# Editing a helical minibinder against a TusA family sulfurtransferase

The binder covers a helix and the loop leading into it on the target, a TusA family sulfurtransferase from Alphaproteobacteria. Proline, methionine, phenylalanine, valine and isoleucine form a hydrophobic strip along this helix, bordered by aspartates and arginines.

Target sequence: MGCARGQRSRTIYWNIVPVSSAEIPPTVSVVTLDITDDVCPMTFVRTRIELDRLPADGVLVVLLADGEPLENVPRSAAELGYRVDPPEPHPPGSGIWRITIRHHPQATSGG

Starting binder, 93 residues: GSERRRELRREFDKVFRKIKEYAKKMKRLAKSAKGEDEERAKEIEELARNMEKSLEFFKDYVNNVSSERLLKLVLKRILYAERFYRRRIEELV

The binder starts with two helices against this surface. From its helix 2, S54, F57 and F58 gather around target M42, while Y61 reaches target I49 and R53. From its helix 3, Y80, F84 and Y85 surround target P41, and R77 pairs with target D52.

All structures and outcomes here come from computed predictions of the interface, with no affinity measured. Each round edits the best design so far, called the parent, and is compared with it.

## Round 1: F58L and A81P

With F58L and A81P, the design underperforms badly in silico. In the parent, F58 lies against target M42 and V45, and A81 grazes target P41; the variant has no reliable placement. Leucine offers less packing surface and proline probably distorts helix 3, but their effects cannot be separated.

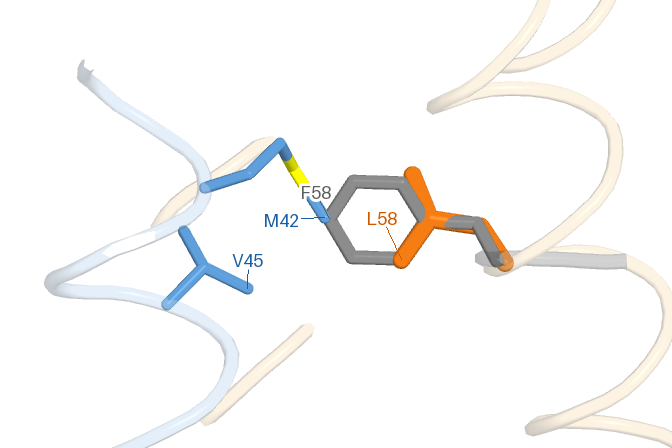
F58L beside target M42 and V45, overlaid on the parent's pose, with the old side chain gray, the new one orange and target residues blue. Each close-up shows one of several predicted models, with close polar atoms joined by dashes; the text counts only contacts that most of the models share.

## Round 2: S54K and Y61N

Combining S54K with Y61N gives a far poorer predicted binder. The small S54 sits against target M42, and the Y61 ring covers target I49 and R53. No dependable pose emerges after the edits. Lysine may crowd the methionine, while the short, polar asparagine may leave the isoleucine uncovered.

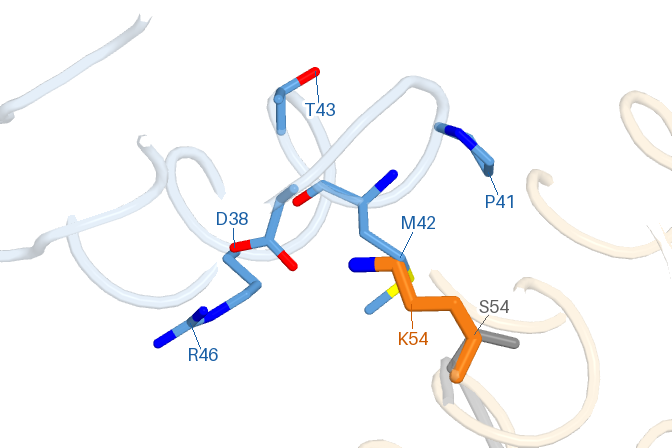
S54K on the parent's pose, near target D38, P41, M42, T43 and R46.

## Round 3: S54K and F84L

S54K, now paired with F84L, again underperforms by a wide margin in silico. Besides altering the serine next to target M42, this variant removes a ring that rests on target C40 and P41. Its position on the target is uncertain, and either edit could be responsible.

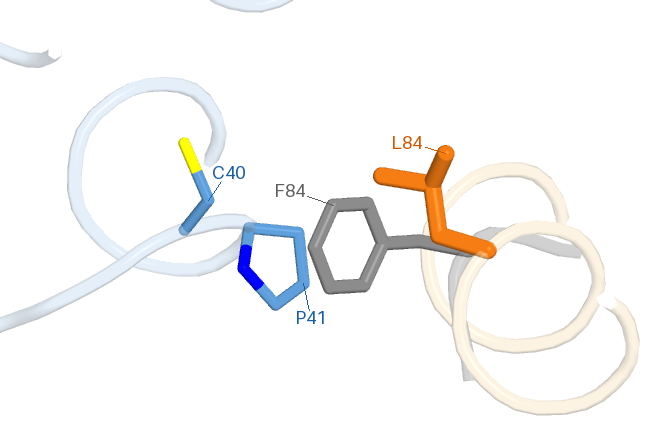
F84L superimposed on the parent's pose at target C40 and P41.

## Round 4: F84A

F84A alone makes a much poorer predicted binder. A methyl group replaces the ring that covers target C40 and P41, and the binder no longer docks convincingly. Aromatic faces pack well against proline, so this part of the target probably needs the broad hydrophobic cover that phenylalanine supplies.

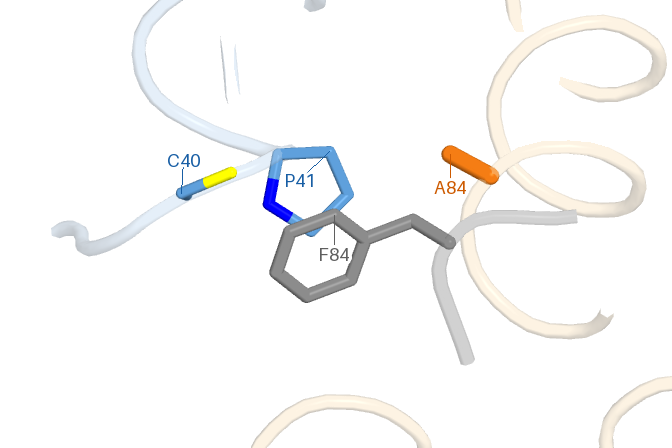
F84A next to target C40 and P41.

## Round 5: R88Y

The R88Y variant falls far below the parent in silico. R88, on helix 3, has no consistent target contact in the parent, yet with tyrosine there the complex cannot be placed reliably. The contacts do not explain this result.

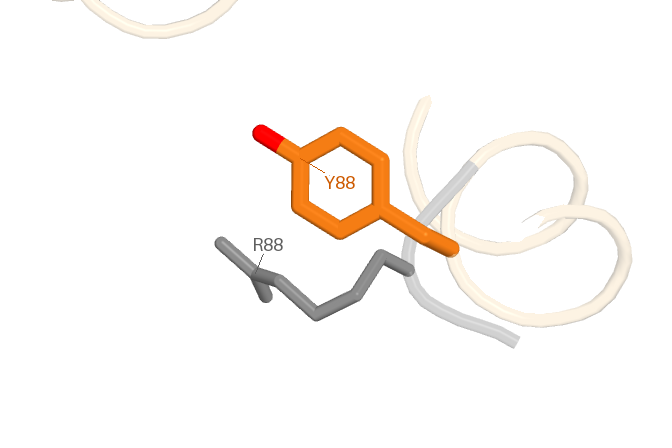
R88Y overlaid on the parent's pose, with no target residue close enough to draw.

## Round 6: Y61P

Y61P yields a far poorer predicted binder. The tyrosine ring that lies over target I49 and R53 is gone, and no trustworthy pose remains. Proline also lacks the backbone NH that a helix uses for hydrogen bonding, so both lost packing and a disturbed helix 2 are plausible causes.

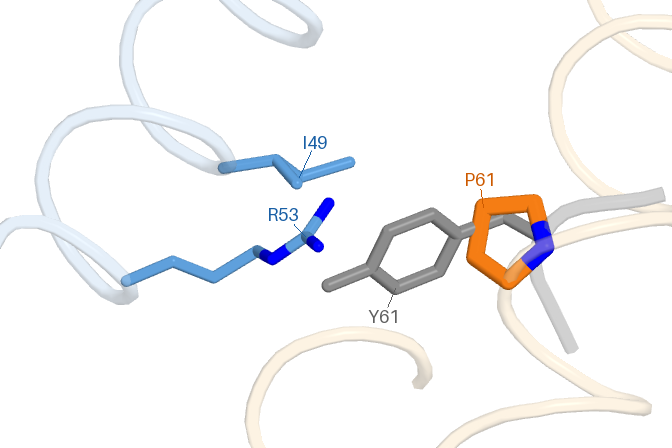
Y61P on the parent's pose, facing target I49 and R53.

## Round 7: V65I

V65I outperforms the parent in silico and is carried forward. Neither valine nor isoleucine at this loop position touches the target consistently, but contacts shift elsewhere. Binder N50, L70 and V74 gain packing against target V39, R53 and I49, respectively, while binder N50 and R69 lose their hydrogen bonds to the backbone of target C40 and D52. The extra carbon may adjust how the two helices sit, an indirect effect that would favor side-chain packing.

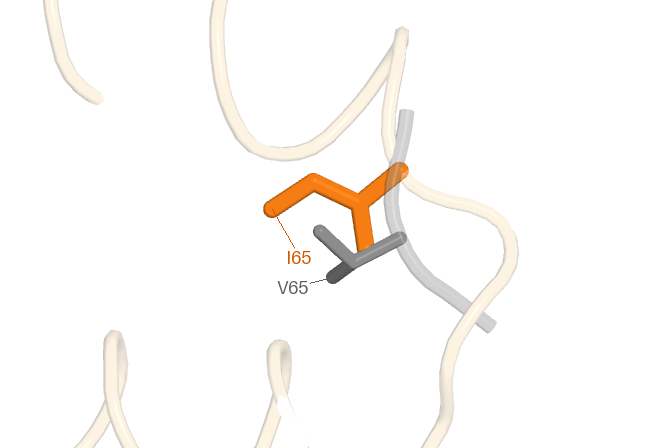
V65I in the binder's loop, with no target residue within drawing range.

## Round 8: R88L

R88L is a poorer predicted binder than the new parent. In that parent, R88 lies against target R5 despite their shared positive charge, whereas leucine makes no lasting contact. Arginines can stack on one another, and the lost packing may outweigh any relief from repulsion.

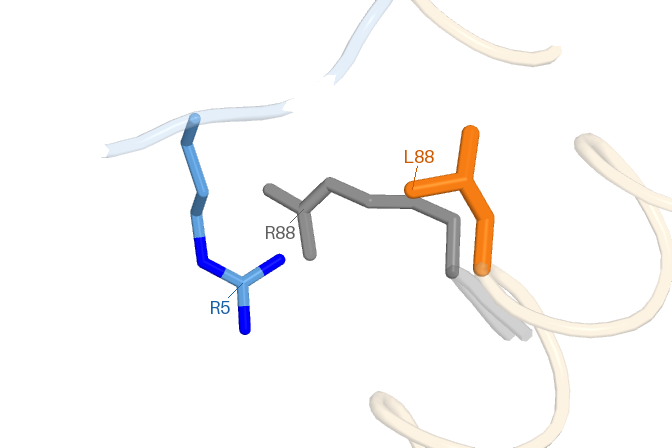
R88L alongside target R5.

## Round 9: Y80M

With Y80M, the design underperforms in silico. The parent's Y80 rests on target F44 and V45 and hydrogen-bonds to the backbone of target C3. Methionine keeps only the contact with target F44. A flexible chain without a hydroxyl apparently cannot replace tyrosine's combination of flat surface and polar tip.

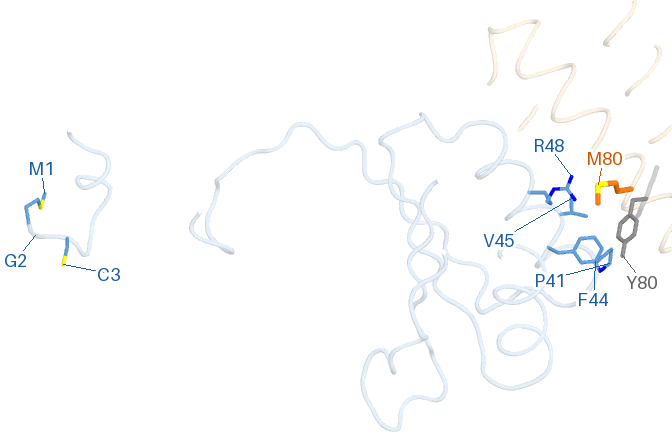
Y80M among target M1, G2, C3, P41, F44, V45 and R48.

## Round 10: Y61H and Y80G

Together, Y61H and Y80G produce a much poorer predicted binder. In this parent, Y61 touches target I49 and hydrogen-bonds to target R53, while Y80 spans target C3, F44 and V45. The variant has no credible pose. Histidine shortens one side chain and glycine removes the other, possibly loosening helix 3 too; either could contribute.

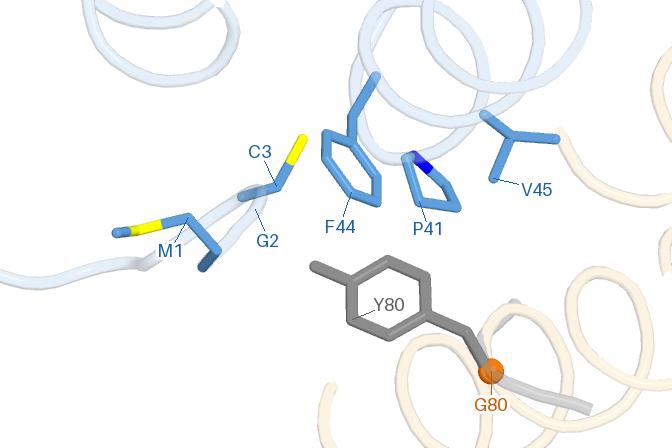
Y80G laid over the parent's pose near target C3, P41, F44 and V45.

## Round 11: L70I and A81K

The pair L70I and A81K underperforms heavily in silico. Before the edits, L70 leans on target R53 and A81 just reaches target P41; afterward the docking is unresolved. Lysine may force a long, charged chain into a tight hydrophobic space, although isoleucine's different branching could also matter.

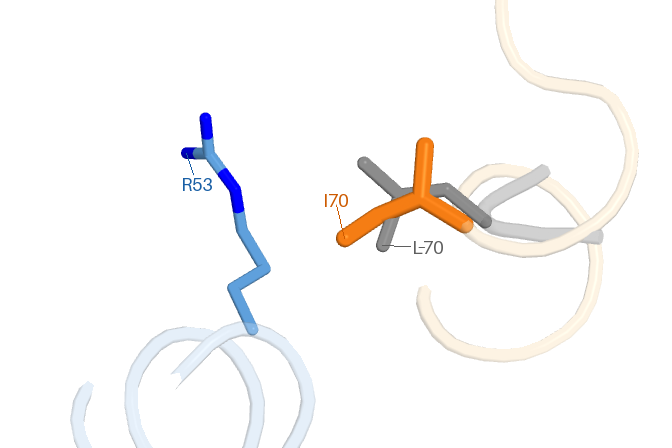
L70I on the parent's pose beside target R53.

## Round 12: F58Y and A81G

F58Y with A81G is a far poorer predicted binder. F58 ordinarily meets target M42 and V45, with A81 at the edge of target P41, but the variant's contacts cannot be assigned with confidence. Burying a hydroxyl among nonpolar groups may be costly, and so may putting a flexible glycine in a helix.

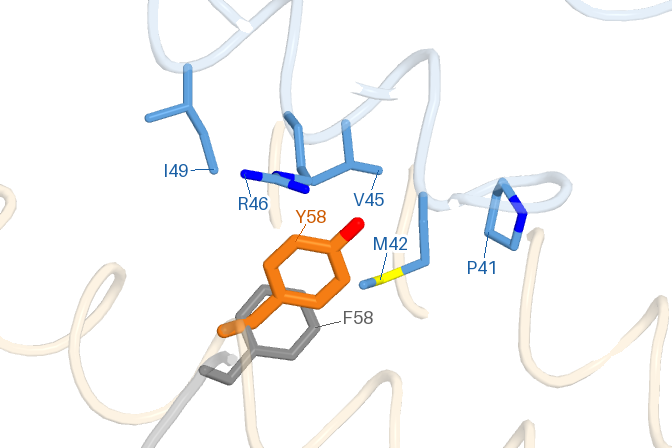
F58Y near target P41, M42, V45, R46 and I49.

## Round 13: Y61D

In silico, Y61D greatly underperforms the parent. Tyrosine provides packing on target I49 and a hydrogen bond to target R53; aspartate leaves no reliable pose. Although its charge complements arginine, it is probably too short and polar to cover the isoleucine.

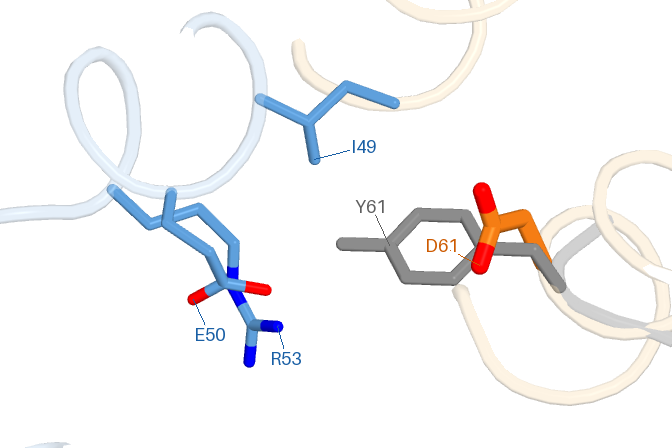
Y61D superimposed on the parent's pose at target I49, E50 and R53.

## Round 14: R77K and E91Q

R77K and E91Q make a much poorer predicted binder. Lysine preserves arginine's salt bridge to target D52 and its packing on target R48 and I49, and adds contact with target V45. Glutamine loses the salt bridge from E91 to target R5. That loss is a plausible cause, but neither edit is tested alone.

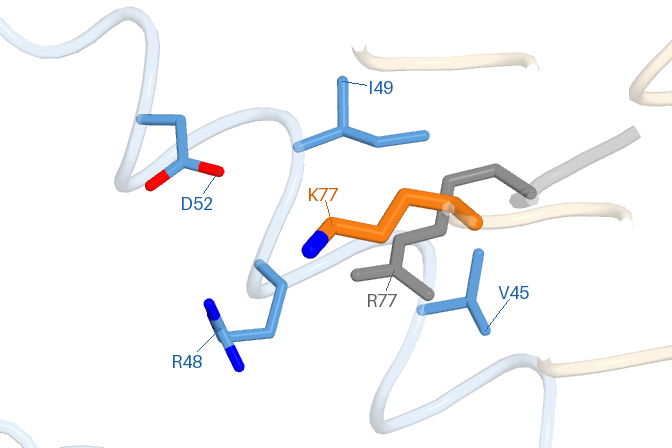
R77K with target V45, R48, I49 and D52.

## Round 15: K53Q

The single edit K53Q underperforms sharply in silico. Binder K53 hydrogen-bonds to the backbone of target D37 and forms a salt bridge with target D38. With neutral glutamine, the binder's placement becomes uncertain, suggesting that a positive charge helps locate helix 2 against this acidic loop.

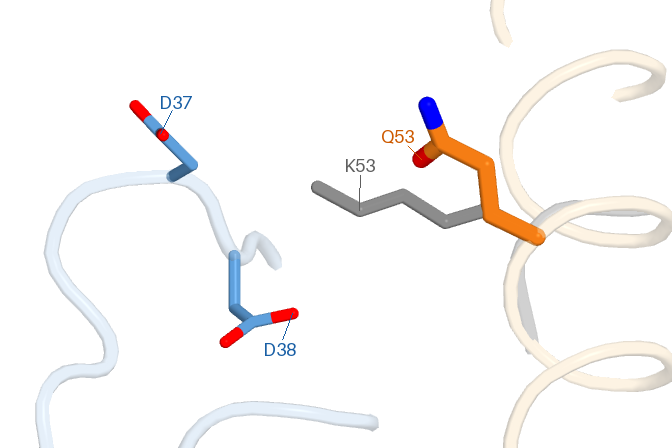
K53Q overlaid on the parent's pose by target D37 and D38.

## Round 16: S54L and F84S

Introducing S54L and F84S gives a far poorer predicted binder. The parent sets S54 against target M42 and F84 against target C3, C40 and P41, whereas the variant finds no convincing pose. Losing the ring echoes F84A, though leucine may also be too bulky beside the methionine.

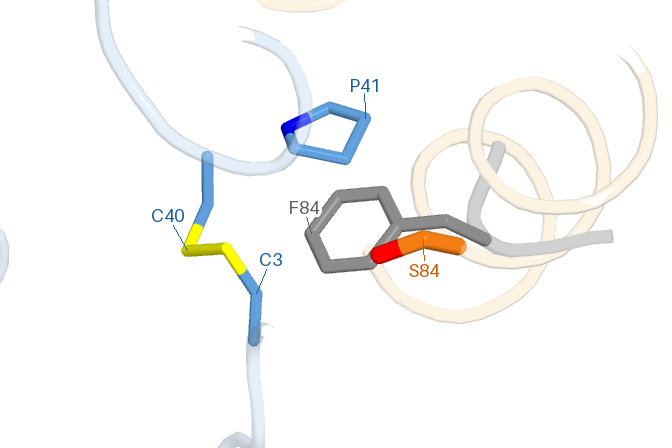
F84S on the parent's pose, with target C3, C40 and P41.

## Round 17: S54A and F84L

S54A plus F84L underperforms by a large margin in silico. Alanine retains serine's contact with target M42. Leucine still reaches target P41 but loses target C3 and C40, and binder V74 comes away from target I49. This points toward the missing ring, without ruling out a cost from S54A.

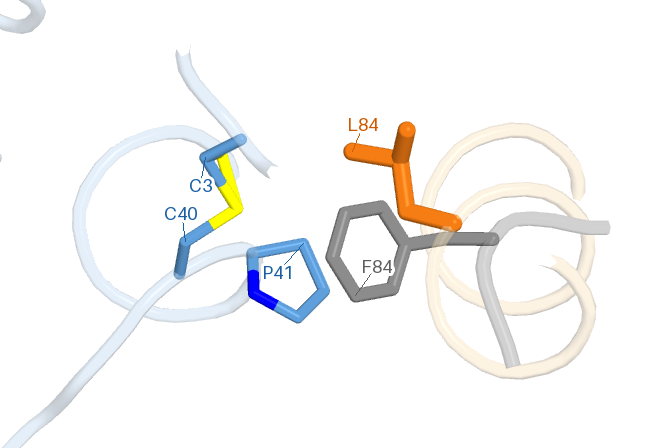
F84L beside target C3, C40 and P41.

## Round 18: F57Y and R87E

F57Y and R87E give a better predicted binder, and both join V65I in the parent. Tyrosine keeps phenylalanine's packing on target M42 and R46 and adds a hydrogen bond to that arginine. A hydroxyl plausibly suits this border between nonpolar and charged surface. Binder position 87 has no persistent contact before or after, but its charge reversal may contribute too.

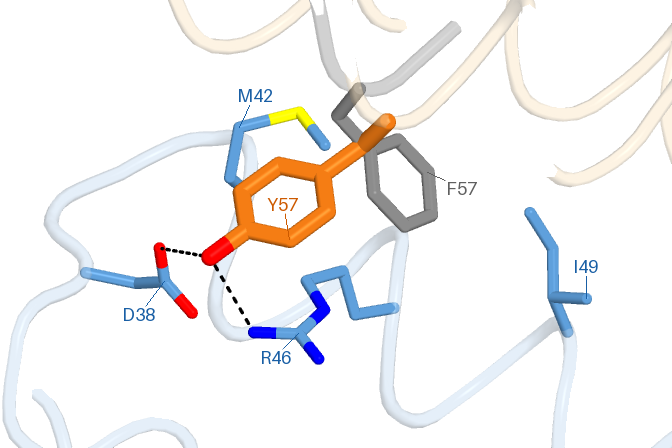
F57Y among target D38, M42, R46 and I49.

## Round 19: L79R

L79R strongly underperforms the updated parent in silico. Neither side chain contacts the target consistently. Elsewhere, binder L70 and V74 lose their packing on target R53 and I49, while binder N50 regains its hydrogen bond to the backbone of target C40. This partly reverses the shifts seen with V65I and suggests that helix 3 sits differently.

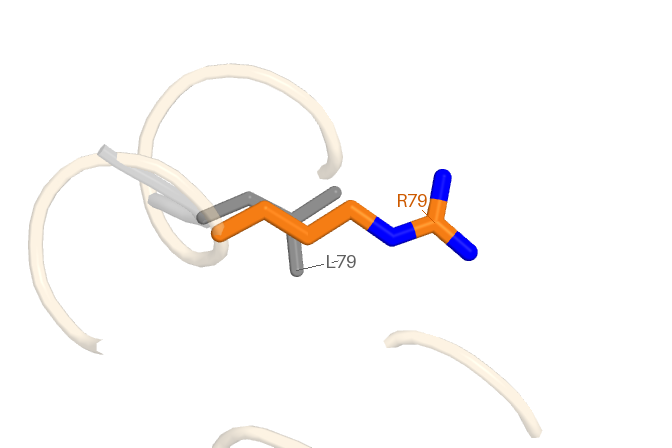
L79R, with no target residue near enough to be shown.

## The design with V65I, F57Y and R87E

The best design overall carries V65I, F57Y and R87E. It is a far better predicted binder than the starting design, and its interface is modelled with confidence. In this model, binder I65 touches target R53, while binder Y61 keeps its packing on target I49 without the earlier hydrogen bond.

Final sequence: GSERRRELRREFDKVFRKIKEYAKKMKRLAKSAKGEDEERAKEIEELARNMEKSLEYFKDYVNNISSERLLKLVLKRILYAERFYRERIEELV

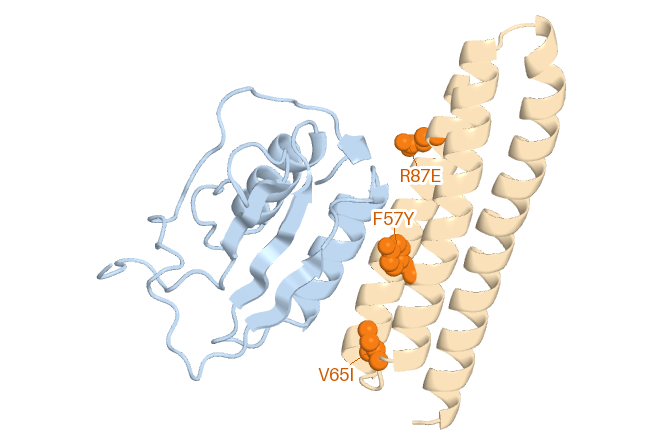
The whole complex, with the target pale blue, the binder pale orange and the side chains changed by V65I, F57Y and R87E as orange spheres.

## What this target wants from a binder

The predictions favor aromatic cover along the target's hydrophobic strip. Single edits support binder F84 over target C3, C40 and P41, binder Y80 over target F44 and V45, and binder Y61 over target I49. Around target M42, the favored design has a small S54, a nonpolar F58 and a Y57 that also hydrogen-bonds to target R46, although the evidence for these positions comes from paired edits.

At the margins, the predictions favor complementary charge, most clearly binder K53 at target D38. The best design also keeps binder R77 at target D52, along with R88 and E91, which meet target R5 in an earlier parent. Isoleucine is preferred to valine at binder position 65, and comes with packing of L70 and V74 against target R53 and I49.

The predictions argue against shrinking the interface rings or neutralizing binder K53. Less directly, they discourage proline or glycine in the contacting helices and bulky residues at binder positions 54 and 81. They also favor keeping binder L79 over arginine, so a position without a target contact cannot be assumed free to change.